# A Nanobody Against a DUF2185 Protein, Edit by Edit

Let us begin with one aspartate. It sits in a loop of the target with an acidic neighbour on either side, so this stretch of the surface carries dense negative charge. The target is a DUF2185 domain-containing protein from the PVC group of bacteria, and the sequence shown may be only one domain of it.

Target: MAIAPLKPDLPNPWPFDQPPNCAVFTTVHVMRQGKAITHIFHDEDDHGWQFHYPGAKTTSDLMIVALKEIYFHDPTVIEVADLLPGWKAVRSNVGAPWKREKNEPDSPQSTLSQS

That residue is Asp45, flanked by Glu44 and Asp46, with Asp43 close by. Near the acids lies a greasier surface that includes Phe25, Phe41 and Leu62.

The binder was a nanobody, which meets its target mainly through three loops, CDR1 to CDR3. Its residues are numbered straight along the chain.

Starting design: QVQLQESGGGLVQAGGSLRLSCAASGRTDIIFAMGWFRQAPGKEREFVAAIKWLIGSTKYVDSVKGRFTISRDNSKNTVYLEMNSLKPEDTAVYYCGALRNPLRRTDRAGDYDYWGQGTQVTVSS

A model of the two together, with the target as the first chain:
């Protein structure tokens, strides 16, 4: 007997510091254009979350969804569910390791470390 | 591209109240957040309060928590700062700012793209 594909179950316990129904930001690139989530922000100011593919510059590029819908779209986001407020996580694509760093855009060129 | 007009400043006695308004016009569809900042003579522009436009979440500097309330009227593209229990140390020029980049912090003046001309708030002892 074949079982039709279902949405994955939510992790138990839920690993984010905001509930599954919390409103979060994502981009039209992710939700409508098939782009990977490559940039995750845990905002210090309101402890909110944002899930991006780069290029969002205006509110017309943003979408508001429930946090659980992000998980349904890309379950690999739970790999950084412990990201601290004020931090970001960046990867080159799905399956690549996340790089975590403090989100310090205090200057126009947010001077990344020279290595 | 975005024009901001503050109003509602003035002179008030300590313990009093004021309501500031900031009307946004032009390309308001690019606004991610609106913020109030203040600058006293000889001091840097200081964060007071911010609101994220679409989601309505707010942040306040600790010194105004419980006394000031930021809000938005979507139908008028206007943000408000209700200031209660005013103290002499609240005396400053208050500036409204608009932030367009969702990846920037709402509490950093240097990240804001548009500014109003400011409105003076003076709290007498």
């Amino acid at each position: 007997m074949a079982i039709a594909p279902l949405k994955p179950d939510l992790p138990n316990p839920w690993p984010f510091d905001q509930p599954p129904n919390c409103a979060v930001f994502t981009t039209v690139h992710v939700m409508r254009q098939g782009k990977a989530i490559t940039h995750i922000f845990h905002d210090e100011d309101d402890h909110g979350w944002q899930f991006h593919y780069p290029g969002a510059k205006t509110t017309s590029d943003l979408m508001i969804v429930a946090l659980k819908e992000i998980y349904f779209h890309d379950p690999t986001v739970i790999e950084v569910a412990d990201l601290l407020p004020g931090w970001k996580a960046v990867r080159s694509n799905v399956g690549a390791p996340w790089k975590r760093e403090k989100n310090e855009p205090d200057s126009p060129q947010s001077t990344l470390s020279q290595s | 591209q975005v024009q901001l007009q503050e109003s509602g400043g003035g002179l008030v006695q300590a313990g009093g109240s004021l309501r500031l308004s900031c009307a946004a016009s032009g390309r308001t569809d690019i606004i991610f957040a609106m913020g109030w900042f203040r600058q006293a003579p000889g001091k840097e522009r200081e964060f007071v309060a911010a609101i994220k436009w679409l989601i309505g979440s707010t942040k306040y500097v600790d010194s105004v928590k419980g006394r000031f309330t930021i809000s938005r009227d979507n139908s008028k593209n206007t943000v408000y700062l209700e200031m209660n229990s005013l103290k002499p140390e609240d005396t400053a020029v208050y500036y409204c700012g608009a932030l367009r980049n969702p990846l920037r912090r709402t509490d950093r003046a240097g990240d804001y793209d548009y500014w109003g001309q400011g409105t003076q708030v003076t709290v007498s002892s």

At the start, the binder's Lys52 made salt bridges with Asp43, Asp45 and Asp46, while Phe32, Leu54 and Ile55 covered Phe25. In CDR3, Pro102 and Leu103 lay against the strands, and Thr106 hydrogen-bonded Asp45.

Structures and outcomes here were all computed, none measured; when I speak of binding, I mean a prediction. Each trial altered the current lead, so do try to guess each result before you hear it.

## Trial 1: S57T and P102H

The first trial made two replacements. Ser57, in CDR2, hydrogen-bonded and packed against Asp46. Pro102, in CDR3, hydrogen-bonded Gln50 through its backbone and packed on His52 and Leu62.

As a variant of the starting design, the double replacement was a stronger predicted binder of the target, and it became the current lead. Thr57 kept both contacts with Asp46. His102 kept the backbone bond to Gln50 and packed on Ala56 and Leu62. Ile55 also gained contacts with Val24 and Ile64. Histidine's aromatic ring may have suited this mixed patch, but the trial did not separate the two edits.

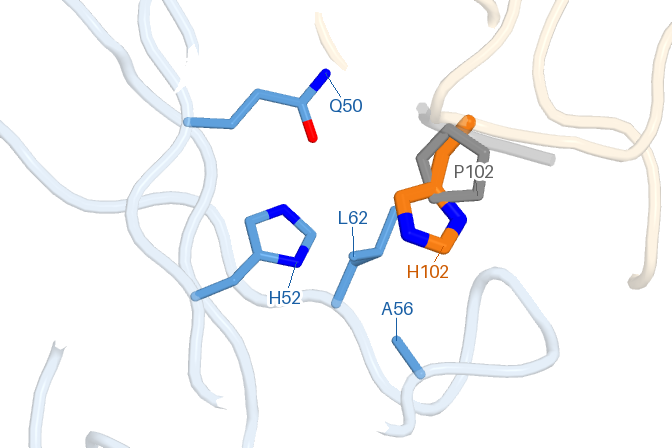
Close-up of P102H, with the old side chain gray, the new one orange, and the target's Gln50, His52, Ala56 and Leu62 blue. Each close-up shows one of several predicted models, with close polar atoms joined by dashes; the discussion ignores those that don't recur across predictions.

## Trial 2: T57A and R108L

Next, Thr57, with its hydrogen bond to Asp46, was replaced by alanine. Arg108, in CDR3, had no steady contact with the target and became leucine.

Following these replacements, the binder was predicted to bind the target more weakly, so the lead stayed as it was. Ala57 still packed on Asp46 but had lost the hydrogen bond, as a side chain with no polar group must. Leu108 picked up the target's Pro105, while the binder's Arg104 let go of it. The missing hydrogen bond probably contributed, though R108L could have done harm too.

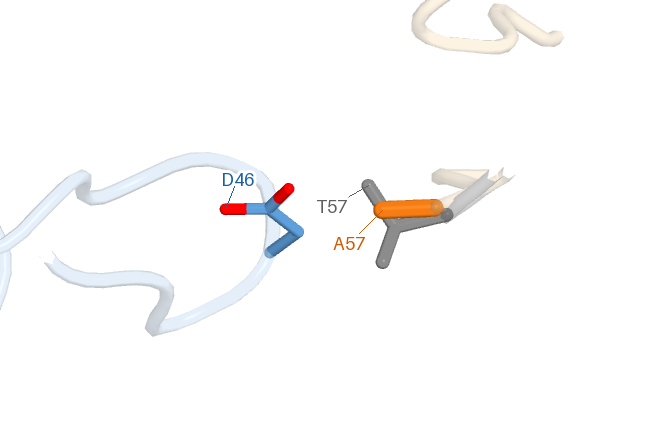
Close-up of T57A beside the target's Asp46.

## Trial 3: L103W and R104Y

This trial stayed in CDR3. Leu103 packed on Phe41, and its neighbour Arg104 packed on the target's Pro105. Both were replaced by large aromatics.

If we introduced this pair, what we saw was much looser predicted binding, and the lead was kept. The model no longer gave a trustworthy placement of the binder, so there are no new contacts to read. Tryptophan is far bulkier than leucine and may not have fitted, while R104Y also removed a positive charge. Either could be to blame.

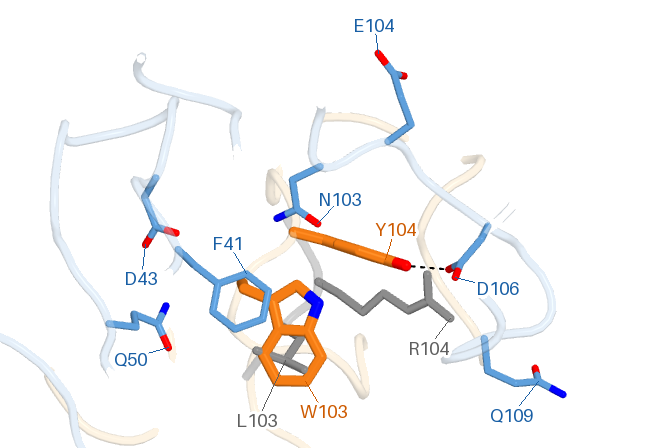
Close-up of L103W and R104Y, with target residues including Phe41, Asp43, Gln50 and Asn103.

## Trial 4: H102Y and D113L

His102, now in the lead, held Gln50 by its backbone and packed on Ala56 and Leu62. It was replaced by tyrosine. Asp113, further along CDR3 and clear of the target, became leucine.

As a variant of the current lead, this double replacement was a weaker predicted binder, and it was dropped. Yet Tyr102 kept every contact His102 had made and added His52. The only loss was elsewhere, where Leu54 came away from Thr59. The contacts at position 102 therefore do not explain the result, and D113L cannot be ruled out.

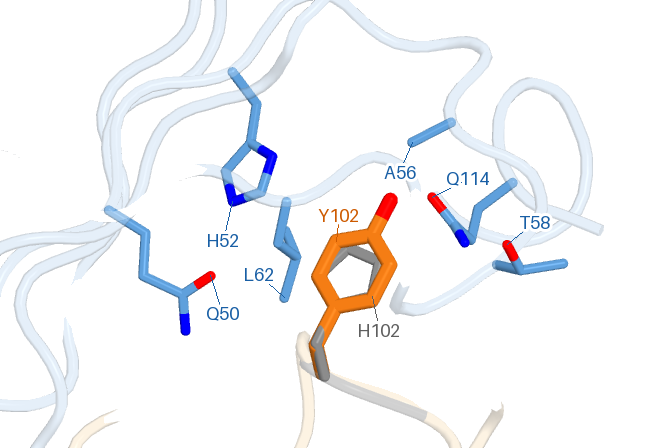
Close-up of H102Y, with target residues including Gln50, His52, Ala56 and Leu62.

## Trial 5: L54F and D113G

Leu54, in CDR2, packed on Phe25 and Thr59. Here it was replaced by phenylalanine, and Asp113, still touching nothing, by glycine.

Following the two replacements, binding was again predicted to be weaker, and the lead did not change. Phe54 kept Thr59 but lost Phe25, and Gly113 made no contact. The larger ring may have fitted less well than leucine, though D113G came along with it.

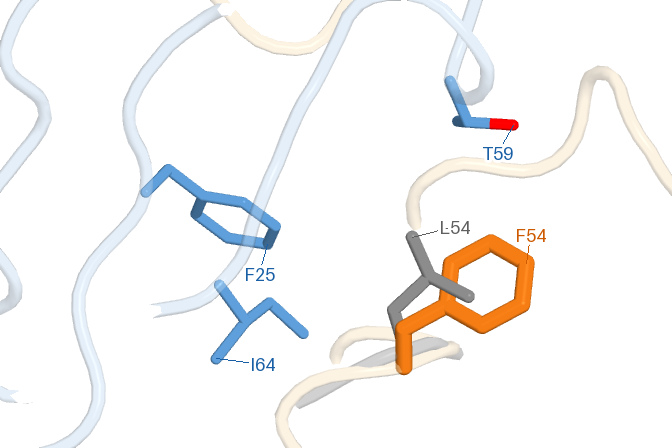
Close-up of L54F near the target's Phe25, Thr59 and Ile64.

## Trial 6: L54R

The same position was then tested alone. Leu54, with its packing on Phe25 and Thr59, was replaced by arginine, a long, charged side chain in place of a greasy one.

If we introduced L54R, what we saw was tighter predicted binding, and the variant became the current lead. The binder shifted in its modelled pose. Arg54's side chain hydrogen-bonded the backbone of Thr59 and Leu62 and packed on Ile64, while Asp29 in CDR1 lost its own backbone bond to Thr59. With a single edit, the inference is cleaner: arginine can form hydrogen bonds that leucine's side chain cannot.

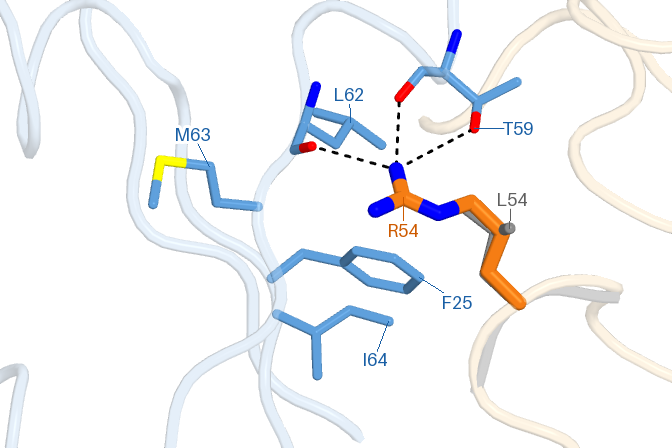
Close-up of L54R, with target residues including Phe25, Thr59, Leu62 and Ile64.

## Trial 7: T106Y and R108N

Thr106, in CDR3, hydrogen-bonded Asp45 through both its backbone and its side chain. It was replaced by tyrosine. Arg108, which only grazed the target's Pro105, became asparagine.

As a variant of the current lead, this pair was a weaker predicted binder and was not kept. Tyr106 held on to Asp45 by its backbone and reached Asp46 with a new hydrogen bond. Around it, though, Lys52 lost its salt bridge with Asp45, and Thr57 its hydrogen bond to Asp46. The bulk of tyrosine may have disturbed these neighbours; the share owed to R108N is unknown.

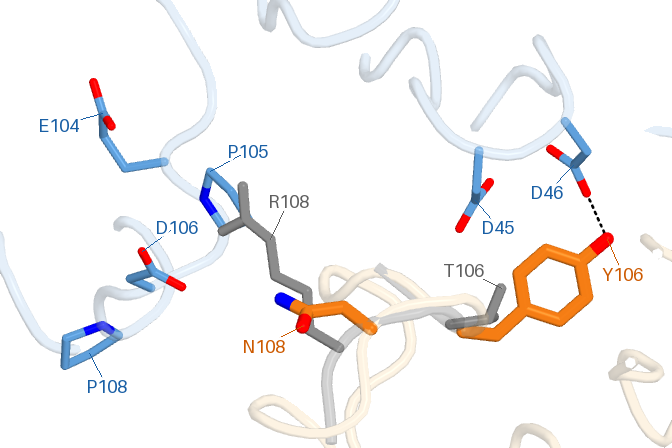
Close-up of T106Y and R108N, with target residues including Asp45, Asp46 and Pro105.

## Trial 8: K52F and L103G

Lys52, in CDR2, made salt bridges with Asp43, Asp45 and Asp46. It was replaced by phenylalanine, while Leu103, packed on Phe41, was cut back to glycine.

Following these replacements, predicted binding was much weaker, and the lead stood. No reliable arrangement of the two proteins emerged. One edit removed a positive charge facing three acids and the other a greasy side chain, so both losses are plausible causes.

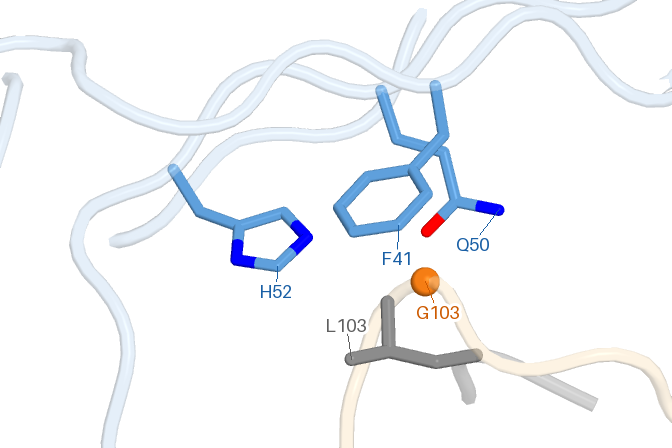
Close-up of L103G near the target's Phe41, Gln50 and His52.

## Trial 9: I55Y and T106V

Ile55, in CDR2, packed on Ala23, Val24 and Phe25. It was replaced by tyrosine. Thr106, with its two kinds of hydrogen bond to Asp45, became valine.

If we introduced both, what we saw was far looser predicted binding, and the variant was set aside. Its modelled pose was too uncertain to read. Tyrosine is larger than isoleucine, and valine's side chain cannot hydrogen-bond Asp45. Each may have hurt, but neither was tested alone.

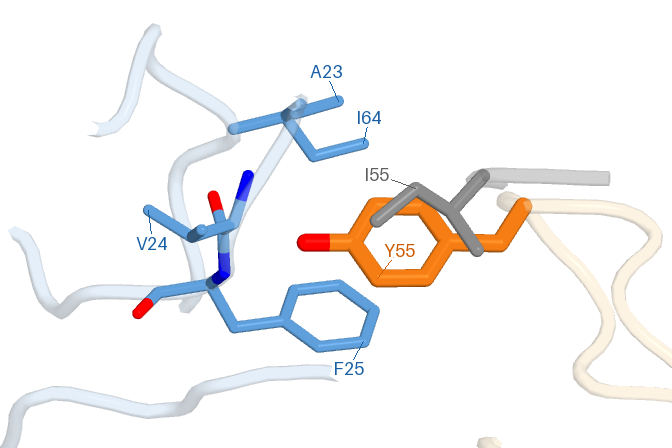
Close-up of I55Y near the target's Ala23, Val24, Phe25 and Ile64.

## Trial 10: R54Y and T57K

Arg54 hydrogen-bonded the backbone of Thr59 and Leu62 and was replaced by tyrosine. Thr57, bonded to Asp46, was replaced by lysine.

As a variant of the current lead, the pair was a much weaker predicted binder, and the lead was retained. Again the interface could not be placed with confidence. Losing Arg54's hydrogen bonds is a reasonable suspect. Lysine beside an aspartate looks sensible on charge, so its part in the result remains open.

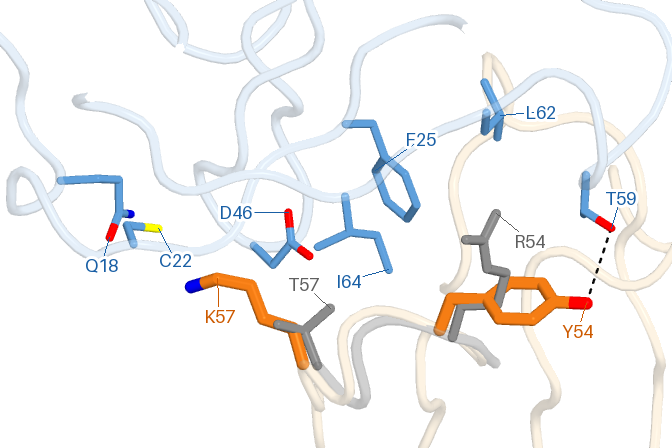
Close-up of R54Y and T57K, with target residues including Phe25, Asp46, Thr59 and Leu62.

## Trial 11: F32R and T106D

Phe32, in CDR1, packed on Phe25 and Leu62 and was replaced by arginine. Thr106, at Asp45, became aspartate.

Following these changes, the binder was predicted to bind far more weakly, and the variant went no further. The model offered no dependable pose. Arginine put a charge where a greasy ring had been, and Asp106 brought negative charge towards negative charge. Both are poor matches on paper, and the trial cannot divide the blame.

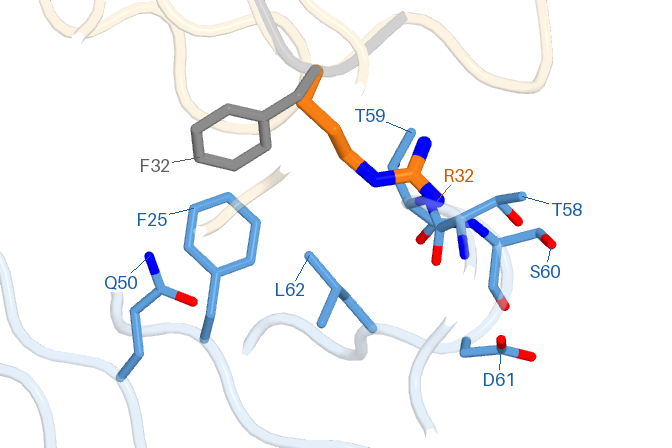
Close-up of F32R, laid onto the earlier design's pose, with target residues including Phe25, Thr59 and Leu62.

## Trial 12: K52R

Lys52, with its three salt bridges, was now replaced by arginine and nothing else was touched. The positive charge was kept.

If we introduced K52R, what we saw was much looser predicted binding, and the lead remained. Arg52 kept salt bridges with Asp43 and Asp46 but not Asp45, where Lys59 formed one instead. Positive charge alone was evidently not enough; arginine's larger head group may have suited the spot less well. Even so, these modest contact changes do not account for so large a drop.

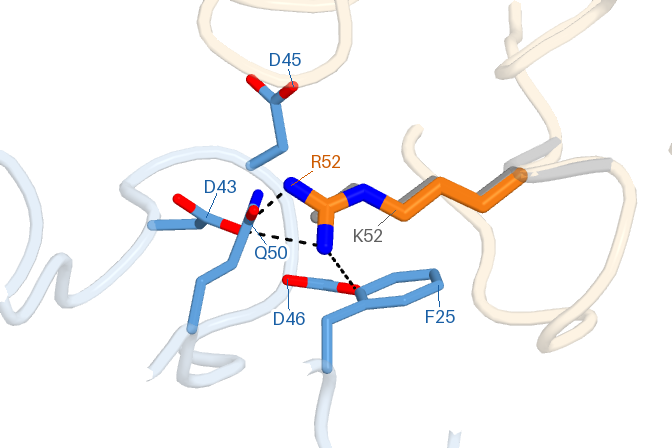
Close-up of K52R, with target residues including Asp43, Asp45 and Asp46.

## Trial 13: T57R and T106N

Thr57, hydrogen-bonded to Asp46, was replaced by arginine. Thr106, bonded to Asp45 by backbone and side chain, became asparagine.

As a variant of the current lead, the double replacement was a stronger predicted binder, and it took over as lead. Arg57 formed a salt bridge with Asp46, and its side chain hydrogen-bonded the backbone of Ala23. Asn106 kept only the backbone bond and packing at Asp45. The binder's Asp107 also came close to Asp45, an unfavourable pairing of like charges. The new salt bridge is the likeliest source of the gain, though T106N was never tested apart from it.

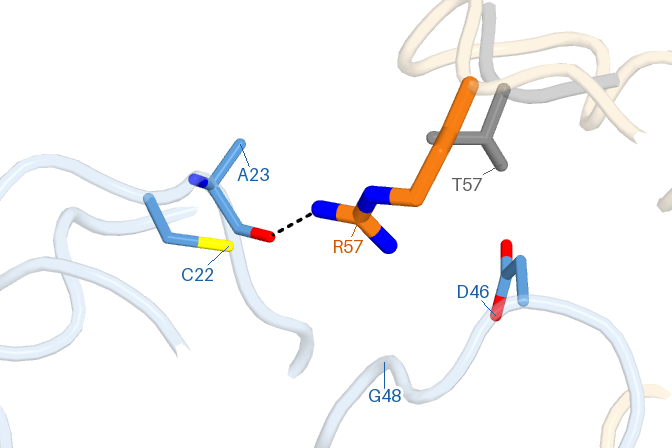
Close-up of T57R, with target residues including Ala23 and Asp46.

## Trial 14: L103Y and G110E

Leu103, packed on Phe41, was replaced by tyrosine. Gly110, in CDR3 but away from the target, became glutamate.

Following these replacements, the binder was predicted to bind more weakly, and the lead held. Tyr103 kept Phe41, added His52 and made a backbone hydrogen bond to the target's Asn103, while Asp107 moved out of Asp45's reach. Glu110 touched nothing. The contacts, if anything, improved, so they do not explain the loss. An extra negative charge near an acidic target is one possible reason.

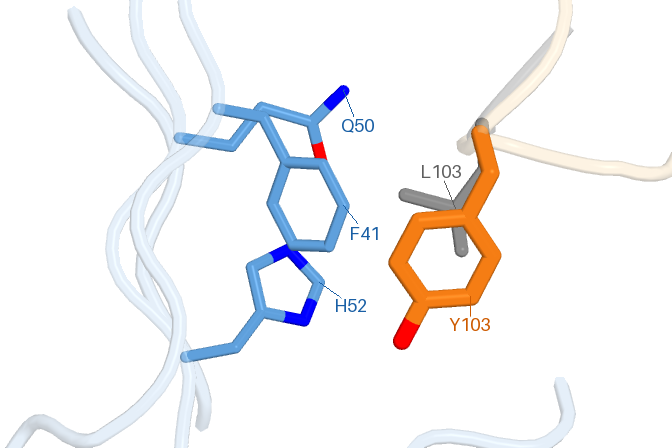
Close-up of L103Y near the target's Phe41, Gln50 and His52.

## Trial 15: G110S

Gly110 was then replaced by serine, alone. The glycine had no steady contact to lose.

If we introduced G110S, what we saw was steady predicted binding, and the lead was left unchanged. Ser110 made no contact either, which fits a small, uncharged replacement away from the interface.

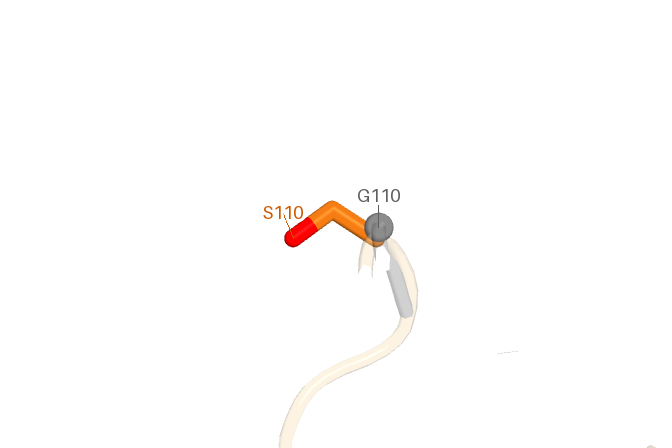
Close-up of G110S, where no target residue is close enough to be drawn.

## Trial 16: L103Y and D111S

Tyrosine returned at position 103, in place of the leucine on Phe41. This time its partner was D111S, at a CDR3 residue with no steady target contact.

As a variant of the current lead, the pair was an equally effective predicted binder, so the lead was not replaced. Tyr103 packed on Phe41, His52 and Gln114, and hydrogen-bonded His52 as well as, through its backbone, the target's Asn103. Ser111 touched nothing. Tyrosine seems tolerable here, but its added contacts brought no predicted gain.

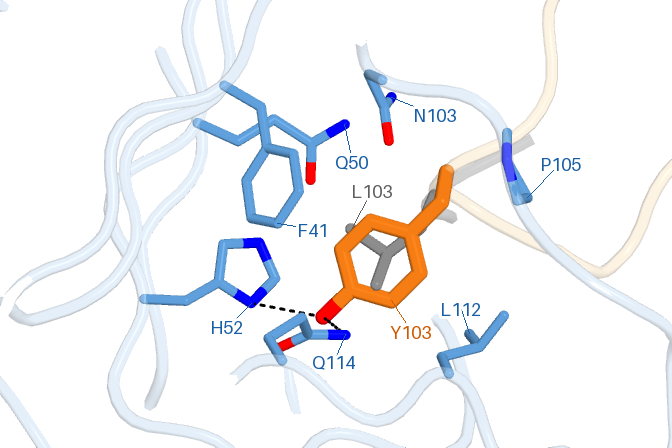
Close-up of L103Y, with target residues including Phe41, His52, Asn103 and Gln114.

## The overall best

The overall best was the design from trial 13. It differs from the start by L54R, S57R, P102H and T106N, and its predicted binding is far stronger, with moderate confidence in the modelled interface.

Final design: QVQLQESGGGLVQAGGSLRLSCAASGRTDIIFAMGWFRQAPGKEREFVAAIKWRIGRTKYVDSVKGRFTISRDNSKNTVYLEMNSLKPEDTAVYYCGALRNHLRRNDRAGDYDYWGQGTQVTVSS

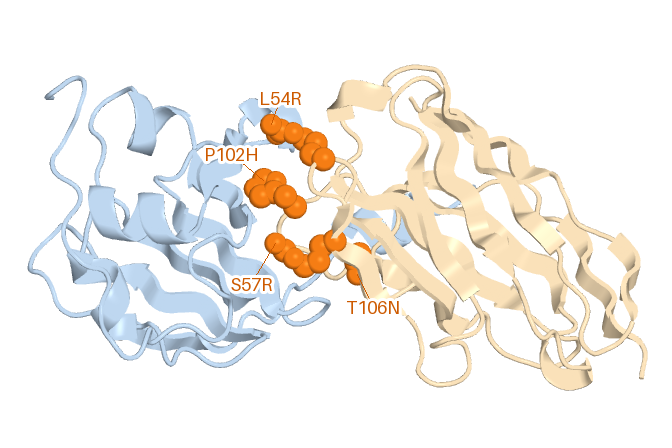
The whole final complex, target pale blue and binder pale orange, with the side chains that differ from the start as orange spheres.

## What this target wants from a binder

The predictions favor positive charge facing the acids, placed with care. Position 52 wants lysine specifically: arginine alone brought a large predicted loss, and phenylalanine did poorly in company. Position 57 looks best with arginine against Asp46, though that edit came with T106N. Alanine and lysine there both sat in losing pairs, so neither has been judged alone.

Position 54 favors arginine, which reaches the backbone of Thr59 and Leu62; this is the clearest single gain. Phe32 and Ile55 supply greasy packing around Phe25, and their replacements fared badly, though always alongside a change at 106.

In CDR3, histidine at 102 and asparagine at 106 belong to the best design, each having arrived with a partner. At 106, the predictions give no support to tyrosine, valine or aspartate, again only in pairs. Position 103 accepts leucine and probably tyrosine, while tryptophan and glycine appeared only in losing pairs. Position 110 tolerates serine.

What the predictions advise against, then, is giving up Lys52, probably also adding negative charge near the acids, and trusting a longer list of contacts to mean stronger predicted binding.